Student: The target is a holin from Holdemania, or possibly one domain of it. The site is a mostly helical, largely hydrophobic surface.

Target sequence: MEITEIITQFLMPLVLAGCYAIGAALKSTEHYPDKYIPATMLLIGAVLAPLITGNWSAEIIMIGAISGWASTGLNQTIKQLSSKE

Starting minibinder, 76 residues: SSPEEELAEIRAQLKELREEVDEKAKTNPKAEPLKIPVEITLQTVERAMSMGVTPPEIIRAARILIFIFKFILALQ

In silico complex, binder last:
């Protein structure tokens, strides 16, 4: 199995799970301004994806940054769905 | 230990962690959002096991995530 397939099928879902967990933890502290959370998650994702994949290419860093940033939208969407009827 | 055994240990740790998160969420609602990423991680590990895929990258990634989840849970 190629490393690219391992990254896409297994490691990227793990990156998203990690970003989601960190983003939720940041939001729950209430000491961190919500307006900075998307930018902070962009940076965290840029570091987390290469750490998880073992691949420090610019492509993986950028994909991680986008994934971290997008996880803030996913967190908000899940929260709205969980609390709204 | 073989990669299959290591992944099985990781699956067991994730199942234990899922139970710990469930229990913590009963007394602290701030632990509730951790349920989703723990479940995604467990399902990804189980999918890898069912496909017979045990590369060291998945094992390493899962161990990093277990550390992150336990750290976050400890802060709750």
């Amino acid at each position: 199995m190629e490393i690219t397939e391992i990254i896409t099928q297994f490691l990227m879902p793990l990156v998203l799970a990690g970003c989601y967990a960190i983003g939720a933890a940041l939001k729950s502290t209430e000491h961190y301004p919500d307006k900075y959370i998307p930018a902070t998650m962009l940076l965290i994702g840029a570091v987390l994806a290469p750490l998880i994949t073992g691949n420090w290419s610019a492509e993986i860093i950028m994909i991680g940054a986008i994934s971290g940033w997008a996880s803030t939208g996913l967190n908000q969407t899940i929260k709205q769905l969980s609390s709204k009827e | 230990s073989s990669p299959e055994e290591e992944l099985a240990e990781i699956r067991a740790q994730l199942k234990e962690l899922r139970e710990e998160v469930d229990e913590k969420a009963k007394t602290n609602p701030k632990a509730e959002p951790l349920k989703i990423p723990v479940e995604i991680t467990l399902q990804t590990v189980e999918r890898a096991m069912s496909m017979g895929v045990t590369p060291p990258e998945i094992i390493r990634a899962a161990r990093i995530l277990i550390f992150i989840f336990k750290f976050i849970l400890a802060l709750q």

How do they meet?

Tutor: The binder's second and third helices lie against target residues including F10, L14, A21 and I52. All structures and binding effects here are computed, not measured, and may be mistaken. Each variant is compared with the reference, the best design so far.

Student: What about mutating the binder from I to W at position 58 and R to M at position 60?

Tutor: I58 touches target I6 and F10, while R60 hydrogen-bonds to the backbone of target L51 and I52. The variant is far less likely to bind, by the model. No reliable pose emerges, so neither mutation can be singled out.

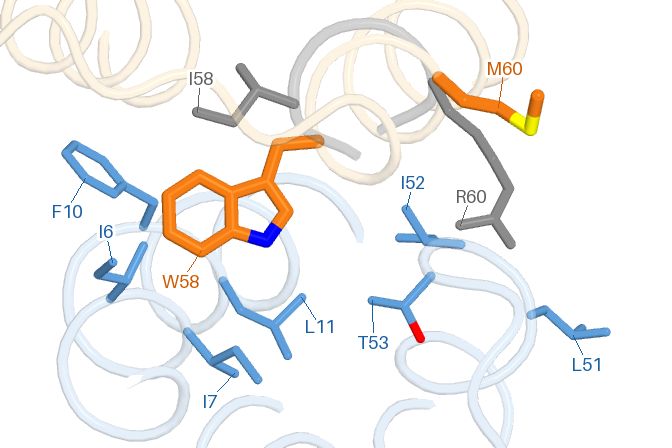
I to W at position 58 and R to M at position 60, with old side chains gray, new ones orange, and target residues, including F10 and I52, blue. In every panel, a dashed line is a polar contact in that particular model; the description keeps to bonds found in a majority of the models.

Student: L to Y at position 65?

Tutor: L65 rests on target L14. Computed binding drops sharply. Tyrosine hydrogen-bonds to that residue's backbone and reaches A17 and G18, but binder T41 loses L14. The larger ring may crowd the interface.

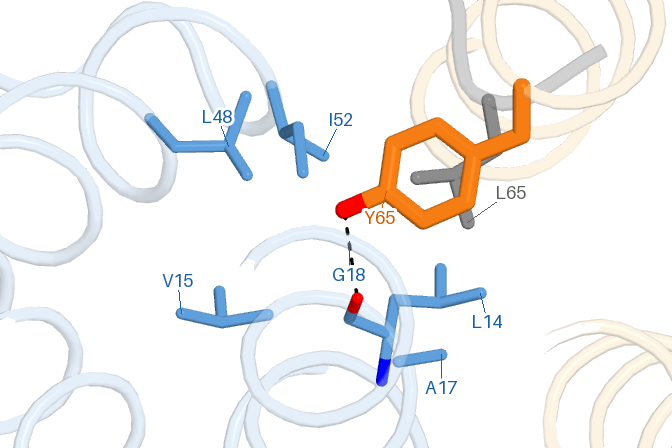
L to Y at position 65, with target L14, A17 and G18.

Student: T to I at position 41?

Tutor: T41 also touches target L14. The modelled interaction gets weaker. Isoleucine keeps L14 and adds A17, so the contacts don't explain the loss.

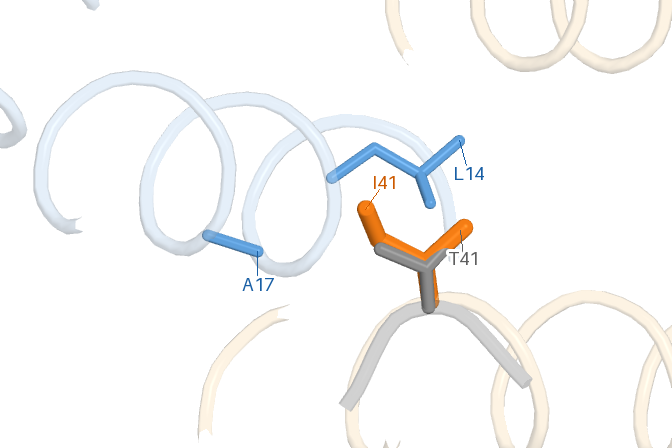
T to I at position 41, with target L14 and A17.

Student: K to N at position 30, with A to R at position 48?

Tutor: K30 hydrogen-bonds to the backbone of target S28, and A48 sits against target F10. The pair is computed to be unfavorable. N30 lacks that bond, and although R48 still meets F10, binder T44 and R47 no longer do. Shortened reach at 30 or crowding at 48 could be responsible.

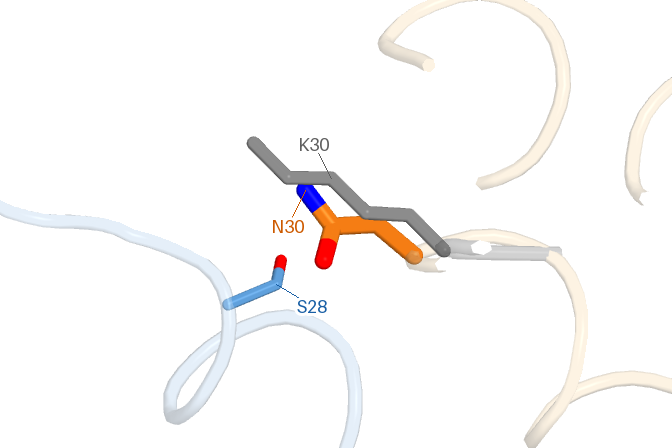
K to N at position 30, with target S28.

Student: E to F at position 57?

Tutor: E57 lies against target I3 and L11. This variant is predicted to bind more tightly and becomes the reference. Phenylalanine contacts target I6, F10, L11, L14 and T53. A large nonpolar ring probably suits this greasy patch better than a charged carboxylate, which prefers water.

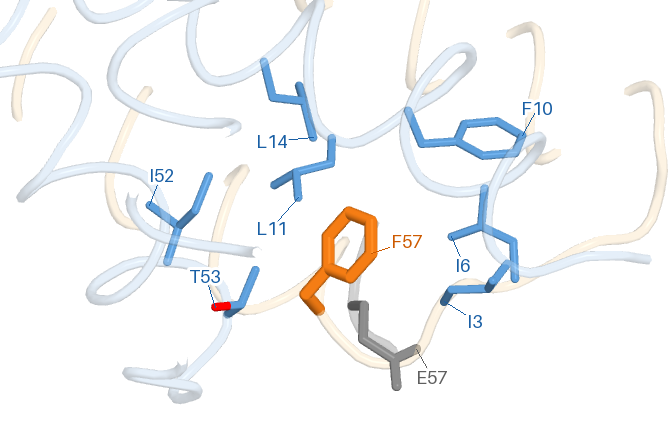
E to F at position 57, with target I6, F10, L11, L14 and T53.

Student: T to I at position 44, with F to L at position 57?

Tutor: T44 touches target F10 and L14, and F57 fills the patch just described. The modelled interaction gets much weaker. I44 adds target P13, but L57 retains only T53. Lost ring packing is a plausible cause, though this pair cannot isolate it.

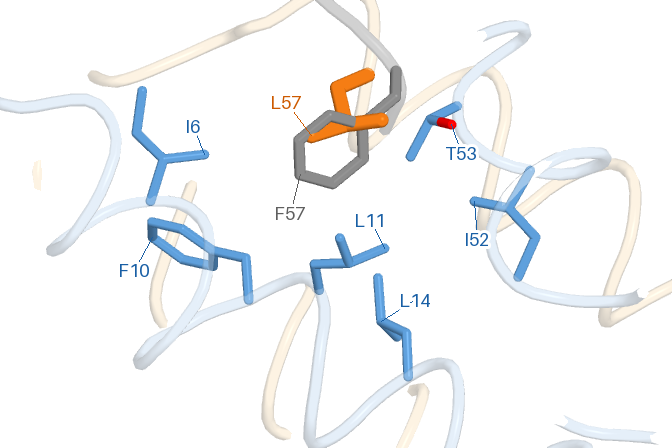
F to L at position 57, with target F10, L11 and T53.

Student: A to L at position 61?

Tutor: A61 sits against target I52. Computed binding goes down steeply. Leucine reaches target L14 as well, while binder F57 loses it. The extra bulk may displace its neighbors.

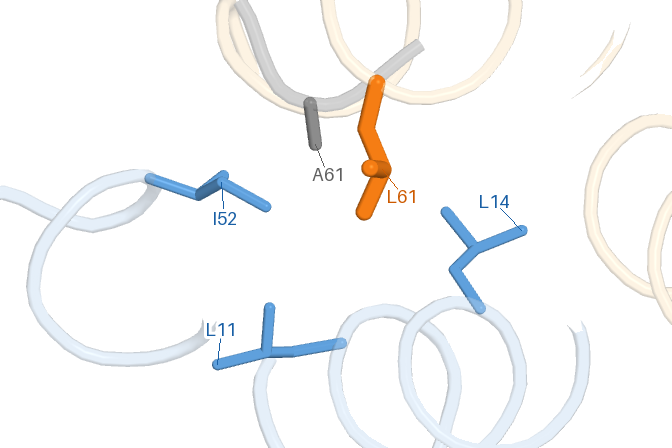
A to L at position 61, with target L11, L14 and I52.

Student: L to W at position 34, with R to K at position 60?

Tutor: L34 touches target A21, while R60 meets target I52 and hydrogen-bonds to the L51 backbone. The variant is predicted to bind more weakly. K60 preserves both interactions and W34 adds target A24 and A25, but binder K30 and P33 lose their contacts. Perhaps the tryptophan pushes that end away.

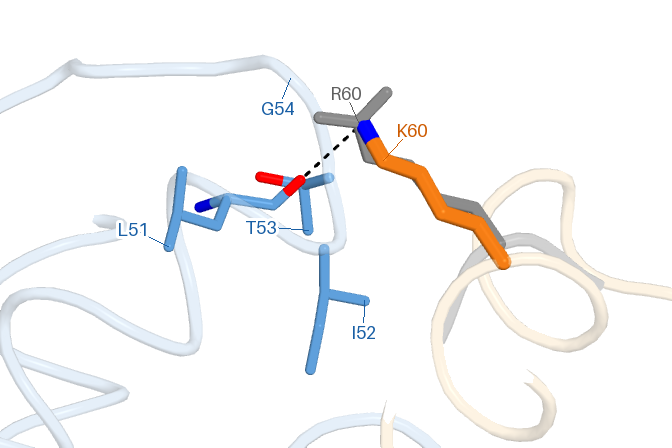
R to K at position 60, with target L51 and I52.

Student: I to M at position 40?

Tutor: I40 lies on target P13 and A17. Computed binding is essentially unchanged, so the reference stays. Methionine keeps both and adds L16, suggesting that either hydrophobic shape fits.

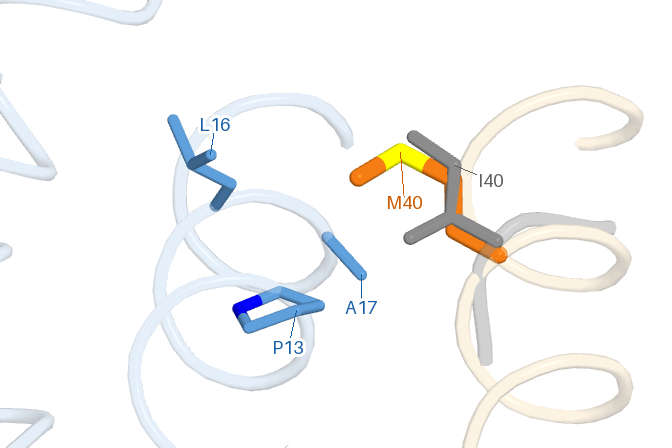
I to M at position 40, with target P13, L16 and A17.

Student: L to E at position 34, with F to Y at position 57?

Tutor: L34 rests on target A21, and F57 on the patch around target F10. Together these are computed to be strongly unfavorable. E34 only grazes target Y20. Y57 hydrogen-bonds to the target's I6 backbone but loses F10 and L14. Both mutations bring polar groups to nonpolar surfaces, and either may be costly.

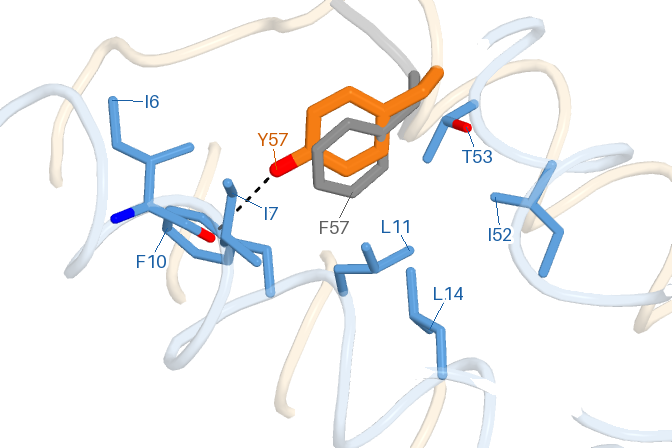
F to Y at position 57, with target I6, F10, L11 and L14.

Student: M to Q at position 51?

Tutor: M51 touches target M1. The modelled interaction holds about steady, and the reference stands. Glutamine trades that contact for a hydrogen bond to target Q9, apparently an even exchange.

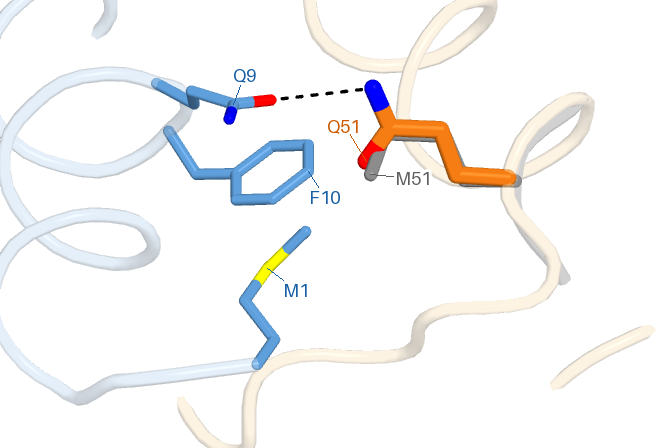
M to Q at position 51, with target M1, Q9 and F10.

Student: R to S at position 47, with A to R at position 48?

Tutor: Both original residues touch target F10, and R47 hydrogen-bonds to the target's Q9 backbone. The variant is much less likely to bind, by the model. R48 still meets F10, but S47 hardly does and lacks the bond. Both variants containing R48 lose that bond, so it may matter, though neither isolates its role.

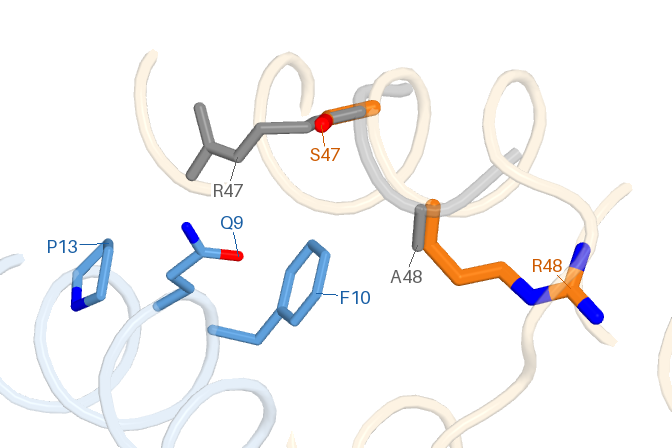
R to S at position 47 and A to R at position 48, with target Q9, F10 and P13.

Student: I to Y at position 68?

Tutor: I68 only brushes target I22 and L48. Computed binding goes down. Tyrosine settles against target A21 and I22, but binder K30 and P33 lose contact, possibly because the ring props that end open.

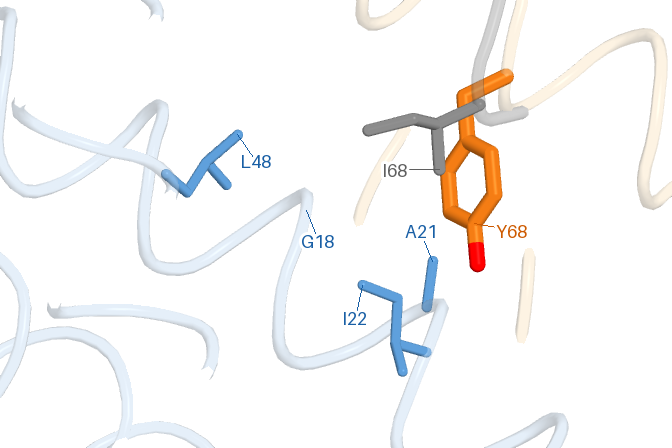
I to Y at position 68, with target A21, I22 and L48.

Student: F to L at position 57, alone?

Tutor: F57 spans target I6, F10, L11, L14 and T53. The variant is predicted to bind far more weakly. Leucine keeps only L11 and T53. Hydrophobicity alone seems insufficient without the ring's breadth, and this mutation could account for the earlier loss alongside binder I44.

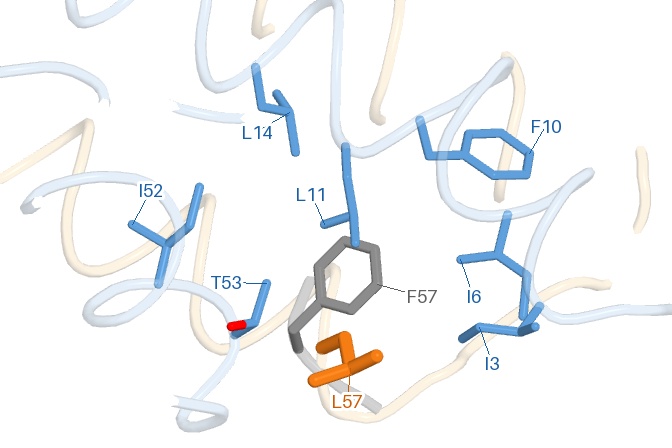
F to L at position 57, with target I6, F10, L11, L14 and T53.

Student: P to M at position 37, with I to F at position 64?

Tutor: P37 nestles against target A17, Y20 and A21, and I64 touches target I52. The modelled interaction weakens greatly. M37 loses A21, while F64 leaves I52 and barely reaches target L48. Either larger side chain may spoil the close fit.

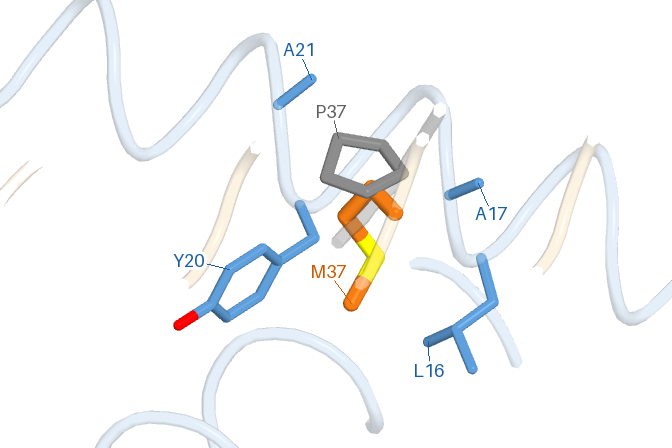
P to M at position 37, with target A17, Y20 and A21.

Student: P to E at position 55, with I to T at position 72?

Tutor: P55, in a loop, touches target F10, and I72 touches target A21, I22 and A25. Computed binding goes up, making this the reference. E55 only skims target I6, and T72 keeps just A25. Meanwhile binder I58 gains F10, and A61 gains L14 as F57 loses it. The helix may settle better, but the contacts don't clearly explain the gain or credit either mutation.

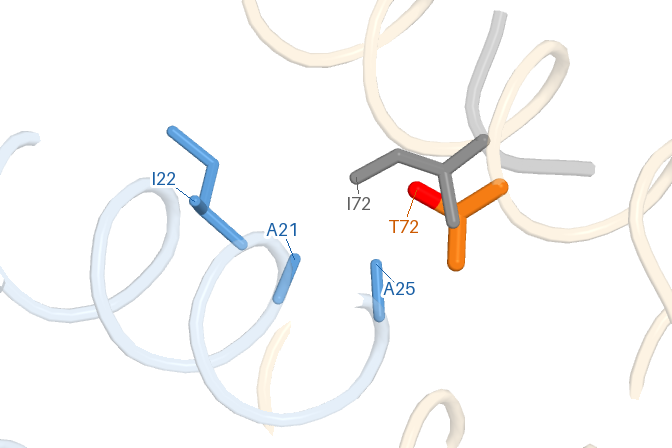
I to T at position 72, with target A21, I22 and A25.

Student: F to H at position 57, with F to L at position 69?

Tutor: F57 now touches target I6, F10, L11, I52 and T53, and F69 touches target A21. The pair is computed to be unfavorable. H57 meets only I3 and L11, and L69 scarcely reaches A21. Both smaller side chains cover less surface, so either could contribute.

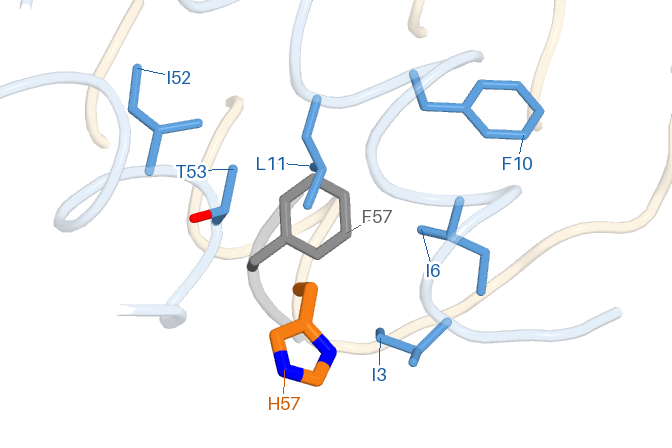
F to H at position 57, with target I3, I6, F10 and L11.

Student: Which design is best overall?

Tutor: The one carrying E to F at position 57, P to E at position 55 and I to T at position 72. It is predicted to bind more tightly than the start, with a confidently modelled interface.

Final sequence: SSPEEELAEIRAQLKELREEVDEKAKTNPKAEPLKIPVEITLQTVERAMSMGVTEPFIIRAARILIFIFKFTLALQ

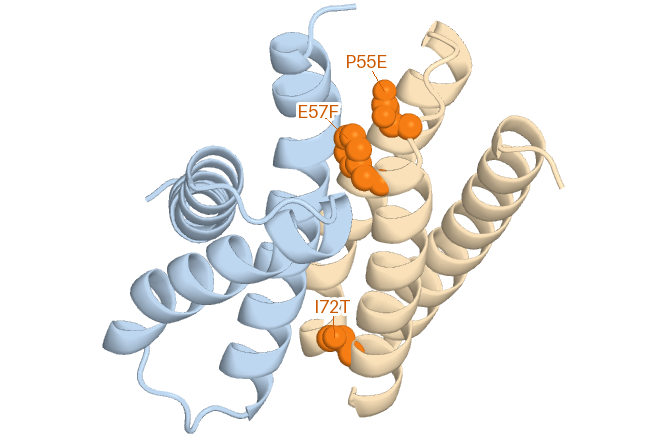
The final complex, with the target pale blue, the binder pale orange, and side chains that differ from the start as orange spheres.

Student: What does this target want from a binder?

Tutor: The predictions favor a broad nonpolar ring at binder position 57, against target I6, F10 and L11. Around it, they favor compact T41, A61 and L65 near target L14, and small A48 beside F10. Binder L34, P37 and F69 cover target A21, while long, basic K30, R47 and R60 supply hydrogen bonds to the target backbone, although much of that evidence comes from paired mutations.

Position 40 tolerates methionine and position 51 glutamine, and E55 with T72 is favored as a pair. The predictions argue against shrinking the ring at 57, probably against making it polar, and against adding bulk at 41, 61, 65 or 68, where extra contacts come with weaker computed binding.